Substitutions in an antibody Fv against a bacterial DUF3024 domain-containing protein

The starting design is an antibody Fv that sits on a largely loop-built surface of a bacterial DUF3024 domain-containing protein, with VH supplying most of the interface. All structures and outcomes here are model predictions rather than experimental results.

Target: MAFSEIELKRIEKEVGDFCEKRSPVEIRDKLSFQYRIKAHDVIIYTRRPRWDNPKEWMESDMAKIKYVRTSNMWQLFWQRANGKWFSYEPFPHSKNLKSIIEEIEADQYGCFFG

Starting design: VH: EVQLEESGPELVRPGTSVKISCKASGYDFTDHMLGWVKQRPGHGFEWIGDIYPAPGGATNNEKFRGKAILTADTSSSTAYMQLSSLTSEDSAVYFCARFPTVYYDNDYWGQGTSVTVSS VL: DIVLTQAAFSNPVTLGASASISCRSSKSPVDSDGVISLYWYLQKPGQSPQLLIYQASDHLSGAPDRFSGSGSGTDFTLRISRVEAEDVGVYYCAQKVRVRFTFGGGTKLEIK

Predicted complex (target, then binder):
């Protein structure tokens, strides 16, 4: 089941504002934070020019936020070096999307920003 | 079965450092956080901090910032806590533990390491 | 910061009687998901702490059936039916907010 318009506005407010705050206009040609939605997955990623070919872009996934409708919960995942998604054990889920974003921003253990 | 084995008792002088180990077995060491607590008579338990071995990051209780340094060696499945600038207030039993999470209801504790700081 | 308050000693009980140990929290230990992150531990003399109760919503996990937890809001109770000699020790309530653990001061169970 796709996200409703109200749910999309909430995602844009919490996740989109996070991405915008970290992508000031003056650095966007070097690094930007964006998000995409696939089904109920909200994936935050970075976008930057490739070092070996600056005319091409490199995208790197950073965080996955999955909505589980039956439990009305957001689950938080981080990506390990093997490219696979793992549950973020320090704060694996919340009913409050803002709390999920606050955890990503804090990044107490270096899982999201390295 | 999950086991956490701590290093043996330490008798140390004030102003020195000590390093306590906690060897994990029975699970994938990189999959779970590992915490440390201090127990003194009359003071109960104080949480020192935890380490997340996969990314290697650690979080300390602000009371122990600068006192305790948490590290992990994934090749040996061993976590370490180094205590620096020891005083008599650091004399305690120190436990490593894998604390409960919201998904999992069980925990696992080491046997405790006694540290005695004597002048 | 949540403060957990326990009396240092329980009322002495005879073997085979029931005992109750109280824990009062300065704030409700309910997270944003409605889960009560309150735990009960027993530390027997010379041993590491042993988890008895988690999610103090009257669920008992991994402990002898004689131990049961109850409570809501800020007041929580551990009940021990038919106290045995091996139940002697210090009982701690604890709570977890994200990764930070906070422990109560502990209540020593006494047998008369």

Numbering runs sequentially along each chain, not by an antibody scheme. Binder residues are marked VH or VL, and unmarked residues belong to the target. CDR-H1 meets Arg80 and Glu89, CDR-H2 covers Trp78, Pro90, Tyr109 and Cys111, and CDR-H3 lies against Pro92 and His93. CDR-L1 reaches His93 through Lys95, while CDR-L3 pairs with Glu102 and Glu103. Each variant is made from the running best, initially this design, and compared with it.

VH Tyr52Asn with VL Arg98His is predicted to bind far more weakly. In the starting design, VH Tyr52 hydrogen-bonds to Trp78 and packs against it, Pro90, Tyr109 and Cys111. VL Arg98 forms salt bridges with Glu102 and Glu103. The variant has no reliable pose, but losing both a large ring and a positive charge is a plausible cause.

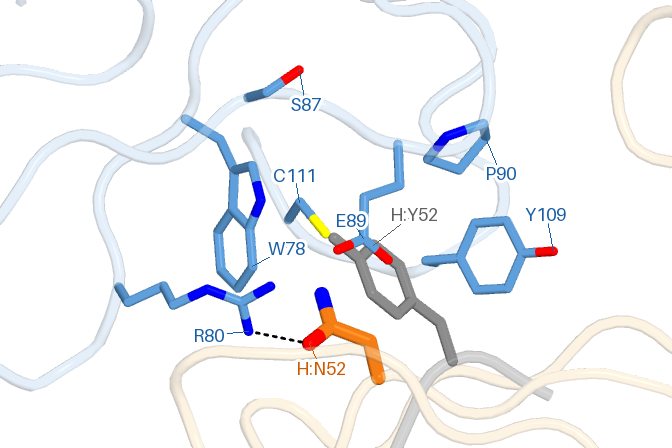
VH Tyr52Asn near Trp78, Pro90 and Tyr109, with the old side chain gray, the new one orange and target residues blue. Only one of the repeated predictions is pictured each time, with dashes for its possible hydrogen bonds; the description keeps to bonds found in a majority of the models.

Combining VH Tyr52Phe and VL Asp33Ser is expected to hurt greatly. Phenylalanine keeps the ring but lacks the hydroxyl. Serine is shorter than VL Asp33, which hydrogen-bonds to His93 and the Lys95 backbone. Placement is again uncertain, and either loss could be responsible.

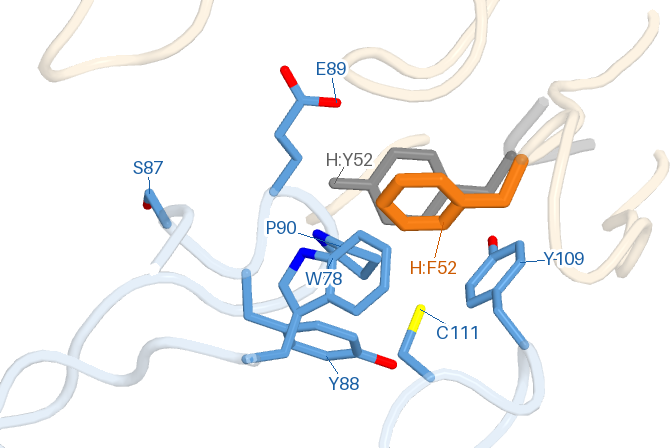
VH Tyr52Phe beside Trp78, Pro90 and Tyr109.

With VH Tyr52Asn and VH Tyr103His, the Fv is predicted to bind much more weakly. VH Tyr103, in CDR-H3, rests on Pro92 and His93, so smaller polar groups replace aromatic packing in separate loops. No dependable pose shows what they contact.

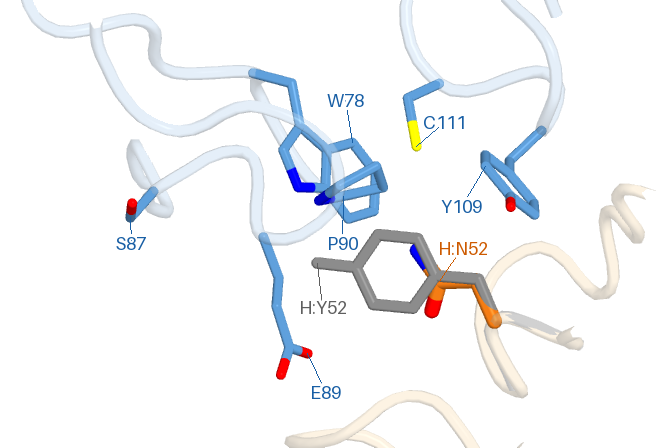
VH Tyr52Asn, overlaid on the earlier pose, near Trp78, Pro90 and Tyr109.

The pairing of VH Tyr52Trp and VH Val102Arg is expected to hurt badly. Tryptophan may be too bulky for the tyrosine's site, and arginine puts a long, charged chain where valine packs against Pro92 and His93. The model cannot settle on a pose, so both explanations are tentative.

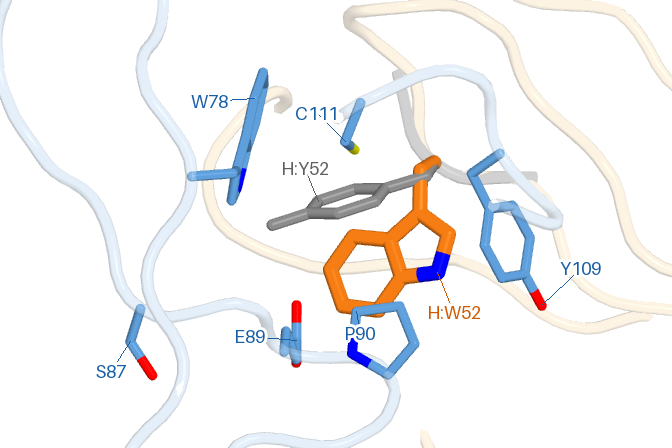
VH Tyr52Trp, overlaid on the earlier pose, near Trp78, Tyr109 and Cys111.

VH Pro55Leu together with VL Arg98Tyr is predicted to bind far more weakly. The proline fits against Trp78, Tyr109 and Cys111 and probably stiffens CDR-H2. Leucine gives up that constraint, while tyrosine cannot replace the salt bridges of VL Arg98. This complex also lacks a trustworthy pose.

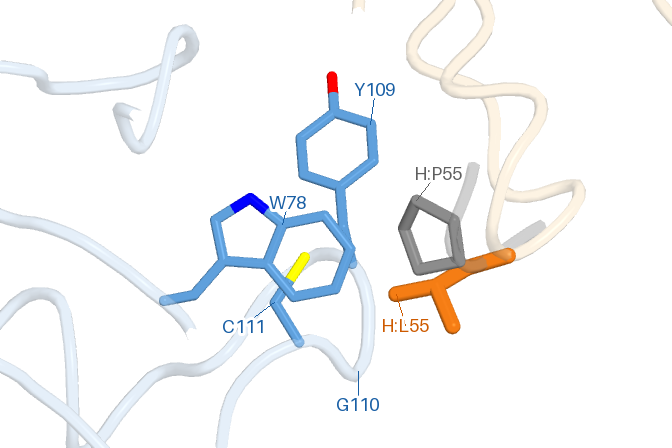
VH Pro55Leu beside Trp78, Tyr109 and Cys111.

The variant carrying VH Met33Val and VL Lys96Arg is predicted to bind more tightly. Like methionine, the CDR-H1 valine packs against Pro90 and Tyr109 and hydrogen-bonds to Glu89 through its backbone. Neither residue at VL position 96 touches the target consistently. The contacts therefore do not explain the gain, although valine's lower flexibility may contribute. Both substitutions carry forward in the new running best.

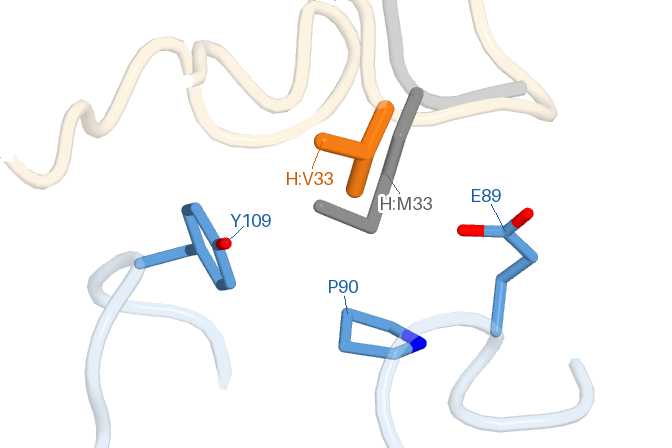
VH Met33Val beside Glu89, Pro90 and Tyr109.

Introducing VH Pro55Gly and VL Asp33Gly is expected to hurt severely. The VH glycine only grazes the proline's former partners, and the VL glycine loses the aspartate's hydrogen bonds to Ser94 and the Lys95 backbone. Although VH Gly57 gains a backbone hydrogen bond with Tyr109, the VH Tyr52 bond to Trp78 and the VL Arg98 salt bridge to Glu103 disappear. This suggests that the interface loosens beyond the substituted sites.

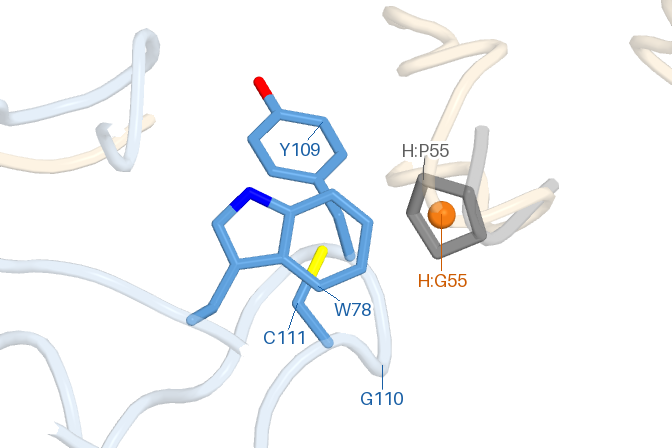
VH Pro55Gly beside Trp78, Tyr109 and Cys111.

For VH Thr59His with VL Asp33Ser, the prediction is much weaker binding. The CDR-H2 threonine hydrogen-bonds to Gln108, including its backbone, whereas histidine only packs against Gln108 and Tyr109. The VL serine merely brushes His93 and Lys95, and VH Val33 loses its packing on Tyr109. Polar contacts thus vanish from both chains.

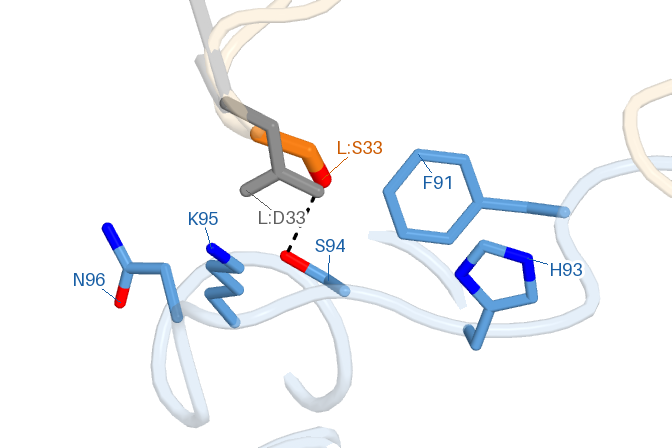
VL Asp33Ser near His93, Ser94 and Lys95.

VH Pro55Tyr plus VH Gly57Leu is predicted to bind far more weakly. Both add bulk to CDR-H2, where proline lies against the Trp78 patch and glycine skims Tyr109. Crowding or a distorted turn could be the reason, but the pose is too uncertain to tell.

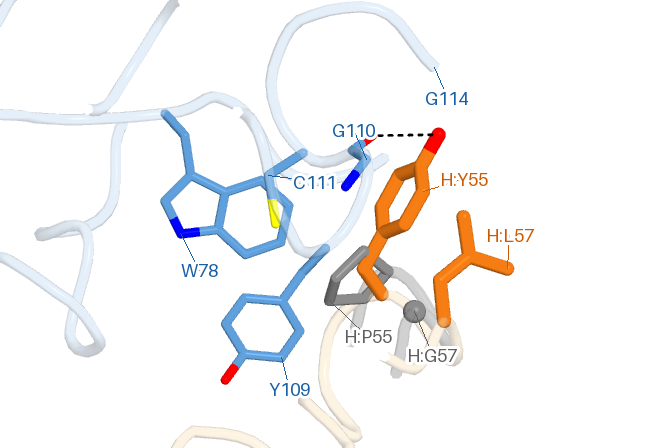
VH Pro55Tyr and VH Gly57Leu near Trp78, Tyr109 and Cys111.

With VH Asp31Gln and VH Tyr103Ser, predicted binding is essentially unchanged, and the running best stays. Glutamine trades the aspartate's salt bridge to Arg80 for packing on Phe86. Serine gives up the tyrosine's hydrogen bond and packing with His93, keeping only faint contact. Those interactions appear dispensable in this design, unless the Phe86 contact offsets their loss.

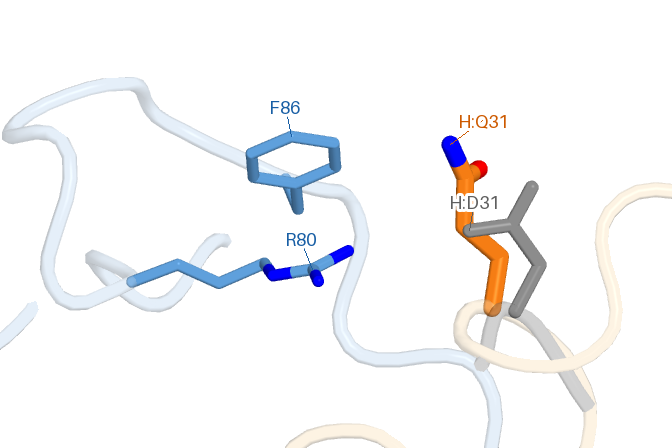
VH Asp31Gln beside Arg80 and Phe86.

VH Val33Thr combined with VH Thr59Tyr is expected to make little difference and is not carried forward. Threonine, shaped like valine, keeps the Glu89 backbone bond and Tyr109 packing but loses Pro90. The new tyrosine exchanges hydrogen bonds to Gln108 for packing on Gln108 and Tyr109, while VL Val99 loses contact with Gln108. Position 59 evidently can accept a ring, which points toward VL Asp33Ser as the costlier partner of the earlier VH Thr59His.

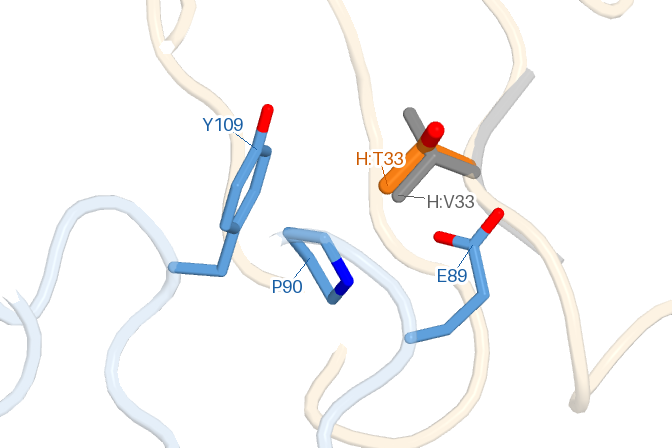
VH Val33Thr beside Glu89, Pro90 and Tyr109.

An Fv with VH Tyr52Arg and VH Tyr103Asn is predicted to bind much more weakly. Arginine still packs against Trp78 and Tyr109, but it loses the Trp78 hydrogen bond and the contacts with Tyr88, Pro90 and Cys111. It also brings a positive charge close to Arg80. Nearby, VH Ala54 loses Trp78 and VH Pro55 loses Tyr109. Asparagine hardly reaches His93, but serine was tolerated there, so position 52 is the likelier cause.

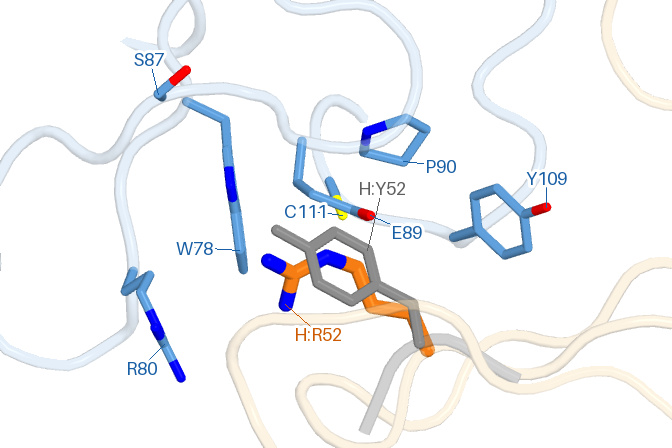
VH Tyr52Arg near Trp78, Arg80 and Tyr109.

Pairing VH Val102Ile with VL Asp33Ser is expected to hurt. Isoleucine packs against Phe91, whereas valine only skims Pro92. The VL serine keeps a hydrogen bond to Ser94 but loses the packing and backbone bond with Lys95. That loss probably outweighs the added hydrophobic contact.

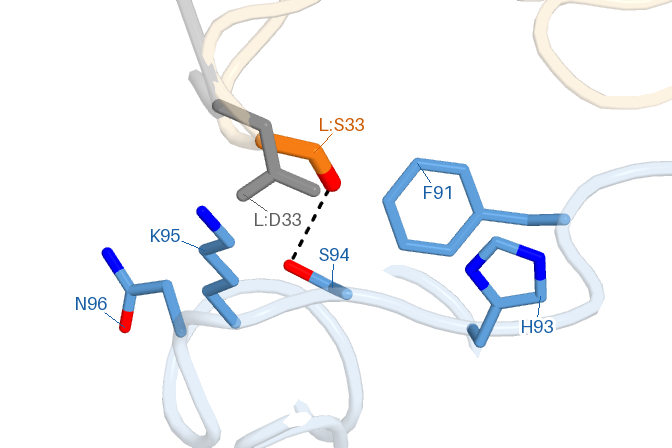
VL Asp33Ser beside Ser94 and Lys95.

VH Thr30Glu with VH Thr101Ser is predicted to bind far more tightly. In CDR-H1, glutamate replaces the threonine's hydrogen bonds to Arg80 with a salt bridge, joining VH Asp31 at that positive charge. Serine loses a marginal contact with Glu89, yet its CDR-H3 neighbors gain: VH Tyr103 packs against Phe91 and bonds to the His93 backbone, and VH Tyr104 bonds to the Glu89 backbone. Better charge pairing and a better seated loop may both contribute. Both substitutions join the running best.

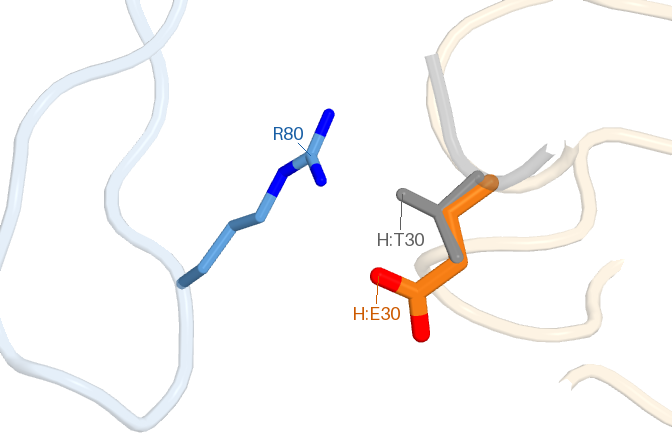
VH Thr30Glu beside Arg80.

Adding VH His32Phe and VL Asp33Tyr is expected to hurt greatly. Phenylalanine packs against Glu89 but cannot hydrogen-bond to it as histidine does. The VL tyrosine bonds to His93 and Ser94 but abandons Lys95. The hydrogen bonds from VH Asp50 to Tyr109 and from VH Tyr104 to the Glu89 backbone also disappear, so the new rings seem to cost more than they add.

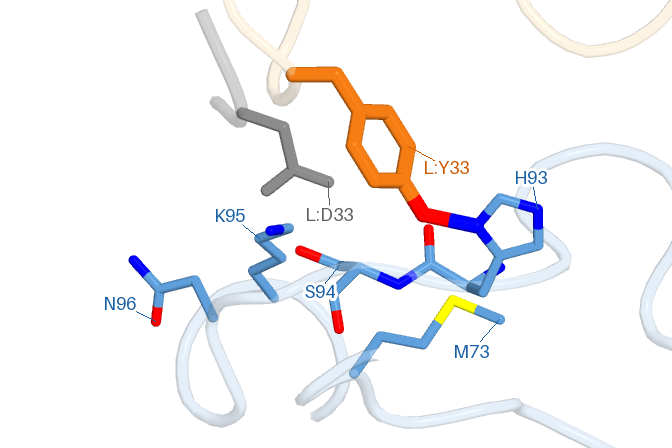
VL Asp33Tyr near His93, Ser94 and Lys95.

The variant with VH Asp31Tyr and VH Pro55His is predicted to bind much more weakly. Tyrosine swaps the Arg80 salt bridge for packing on Phe86, as glutamine did without a net penalty. Histidine keeps Trp78 and Cys111 and gains backbone hydrogen bonds to Tyr109 and Gly110, but no longer packs against Tyr109. Neighboring contacts rearrange, and VL Asp33 loses its packing on Ser94. Loss of the proline's shape is a plausible, unproven cause.

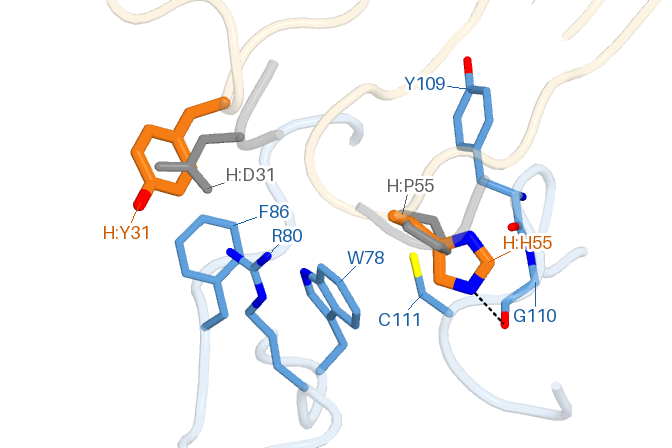
VH Pro55His and VH Asp31Tyr near Trp78, Arg80, Phe86 and Tyr109.

The overall best design carries VH Thr30Glu, VH Met33Val, VH Thr101Ser and VL Lys96Arg. It has a confidently modelled interface and is predicted to bind far more tightly than the starting design.

Final design: VH: EVQLEESGPELVRPGTSVKISCKASGYDFEDHVLGWVKQRPGHGFEWIGDIYPAPGGATNNEKFRGKAILTADTSSSTAYMQLSSLTSEDSAVYFCARFPSVYYDNDYWGQGTSVTVSS VL: DIVLTQAAFSNPVTLGASASISCRSSKSPVDSDGVISLYWYLQKPGQSPQLLIYQASDHLSGAPDRFSGSGSGTDFTLRISRVEAEDVGVYYCAQRVRVRFTFGGGTKLEIK

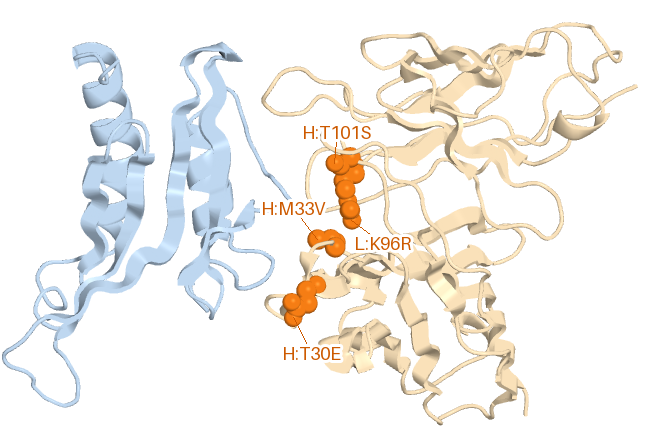
The final complex, with the target pale blue, the binder pale orange and side chains that differ from the start as orange spheres.

The predictions favor tyrosine at VH 52 and proline at VH 55 against the patch formed by Trp78, Pro90, Tyr109 and Cys111, with a compact residue such as valine at VH 33. They favor acidic side chains facing Arg80, particularly glutamate at VH 30, and hydrogen-bond partners for Glu89, such as VH His32. Serine at VH 101 accompanies closer contact by VH Tyr103 and VH Tyr104. On VL, they favor Asp33 beside Ser94 and Lys95, and Arg98 opposite Glu103. VH positions 31, 59 and 103 appear more tolerant.

The changes to avoid are added bulk in the CDR-H2 turn, positive charge near Arg80, and replacement of VH Tyr52, VH Pro55, VL Asp33 or VL Arg98. Every variant replacing one of those residues is predicted to bind more weakly, although substitutions always come in pairs, so their individual contributions remain inferences.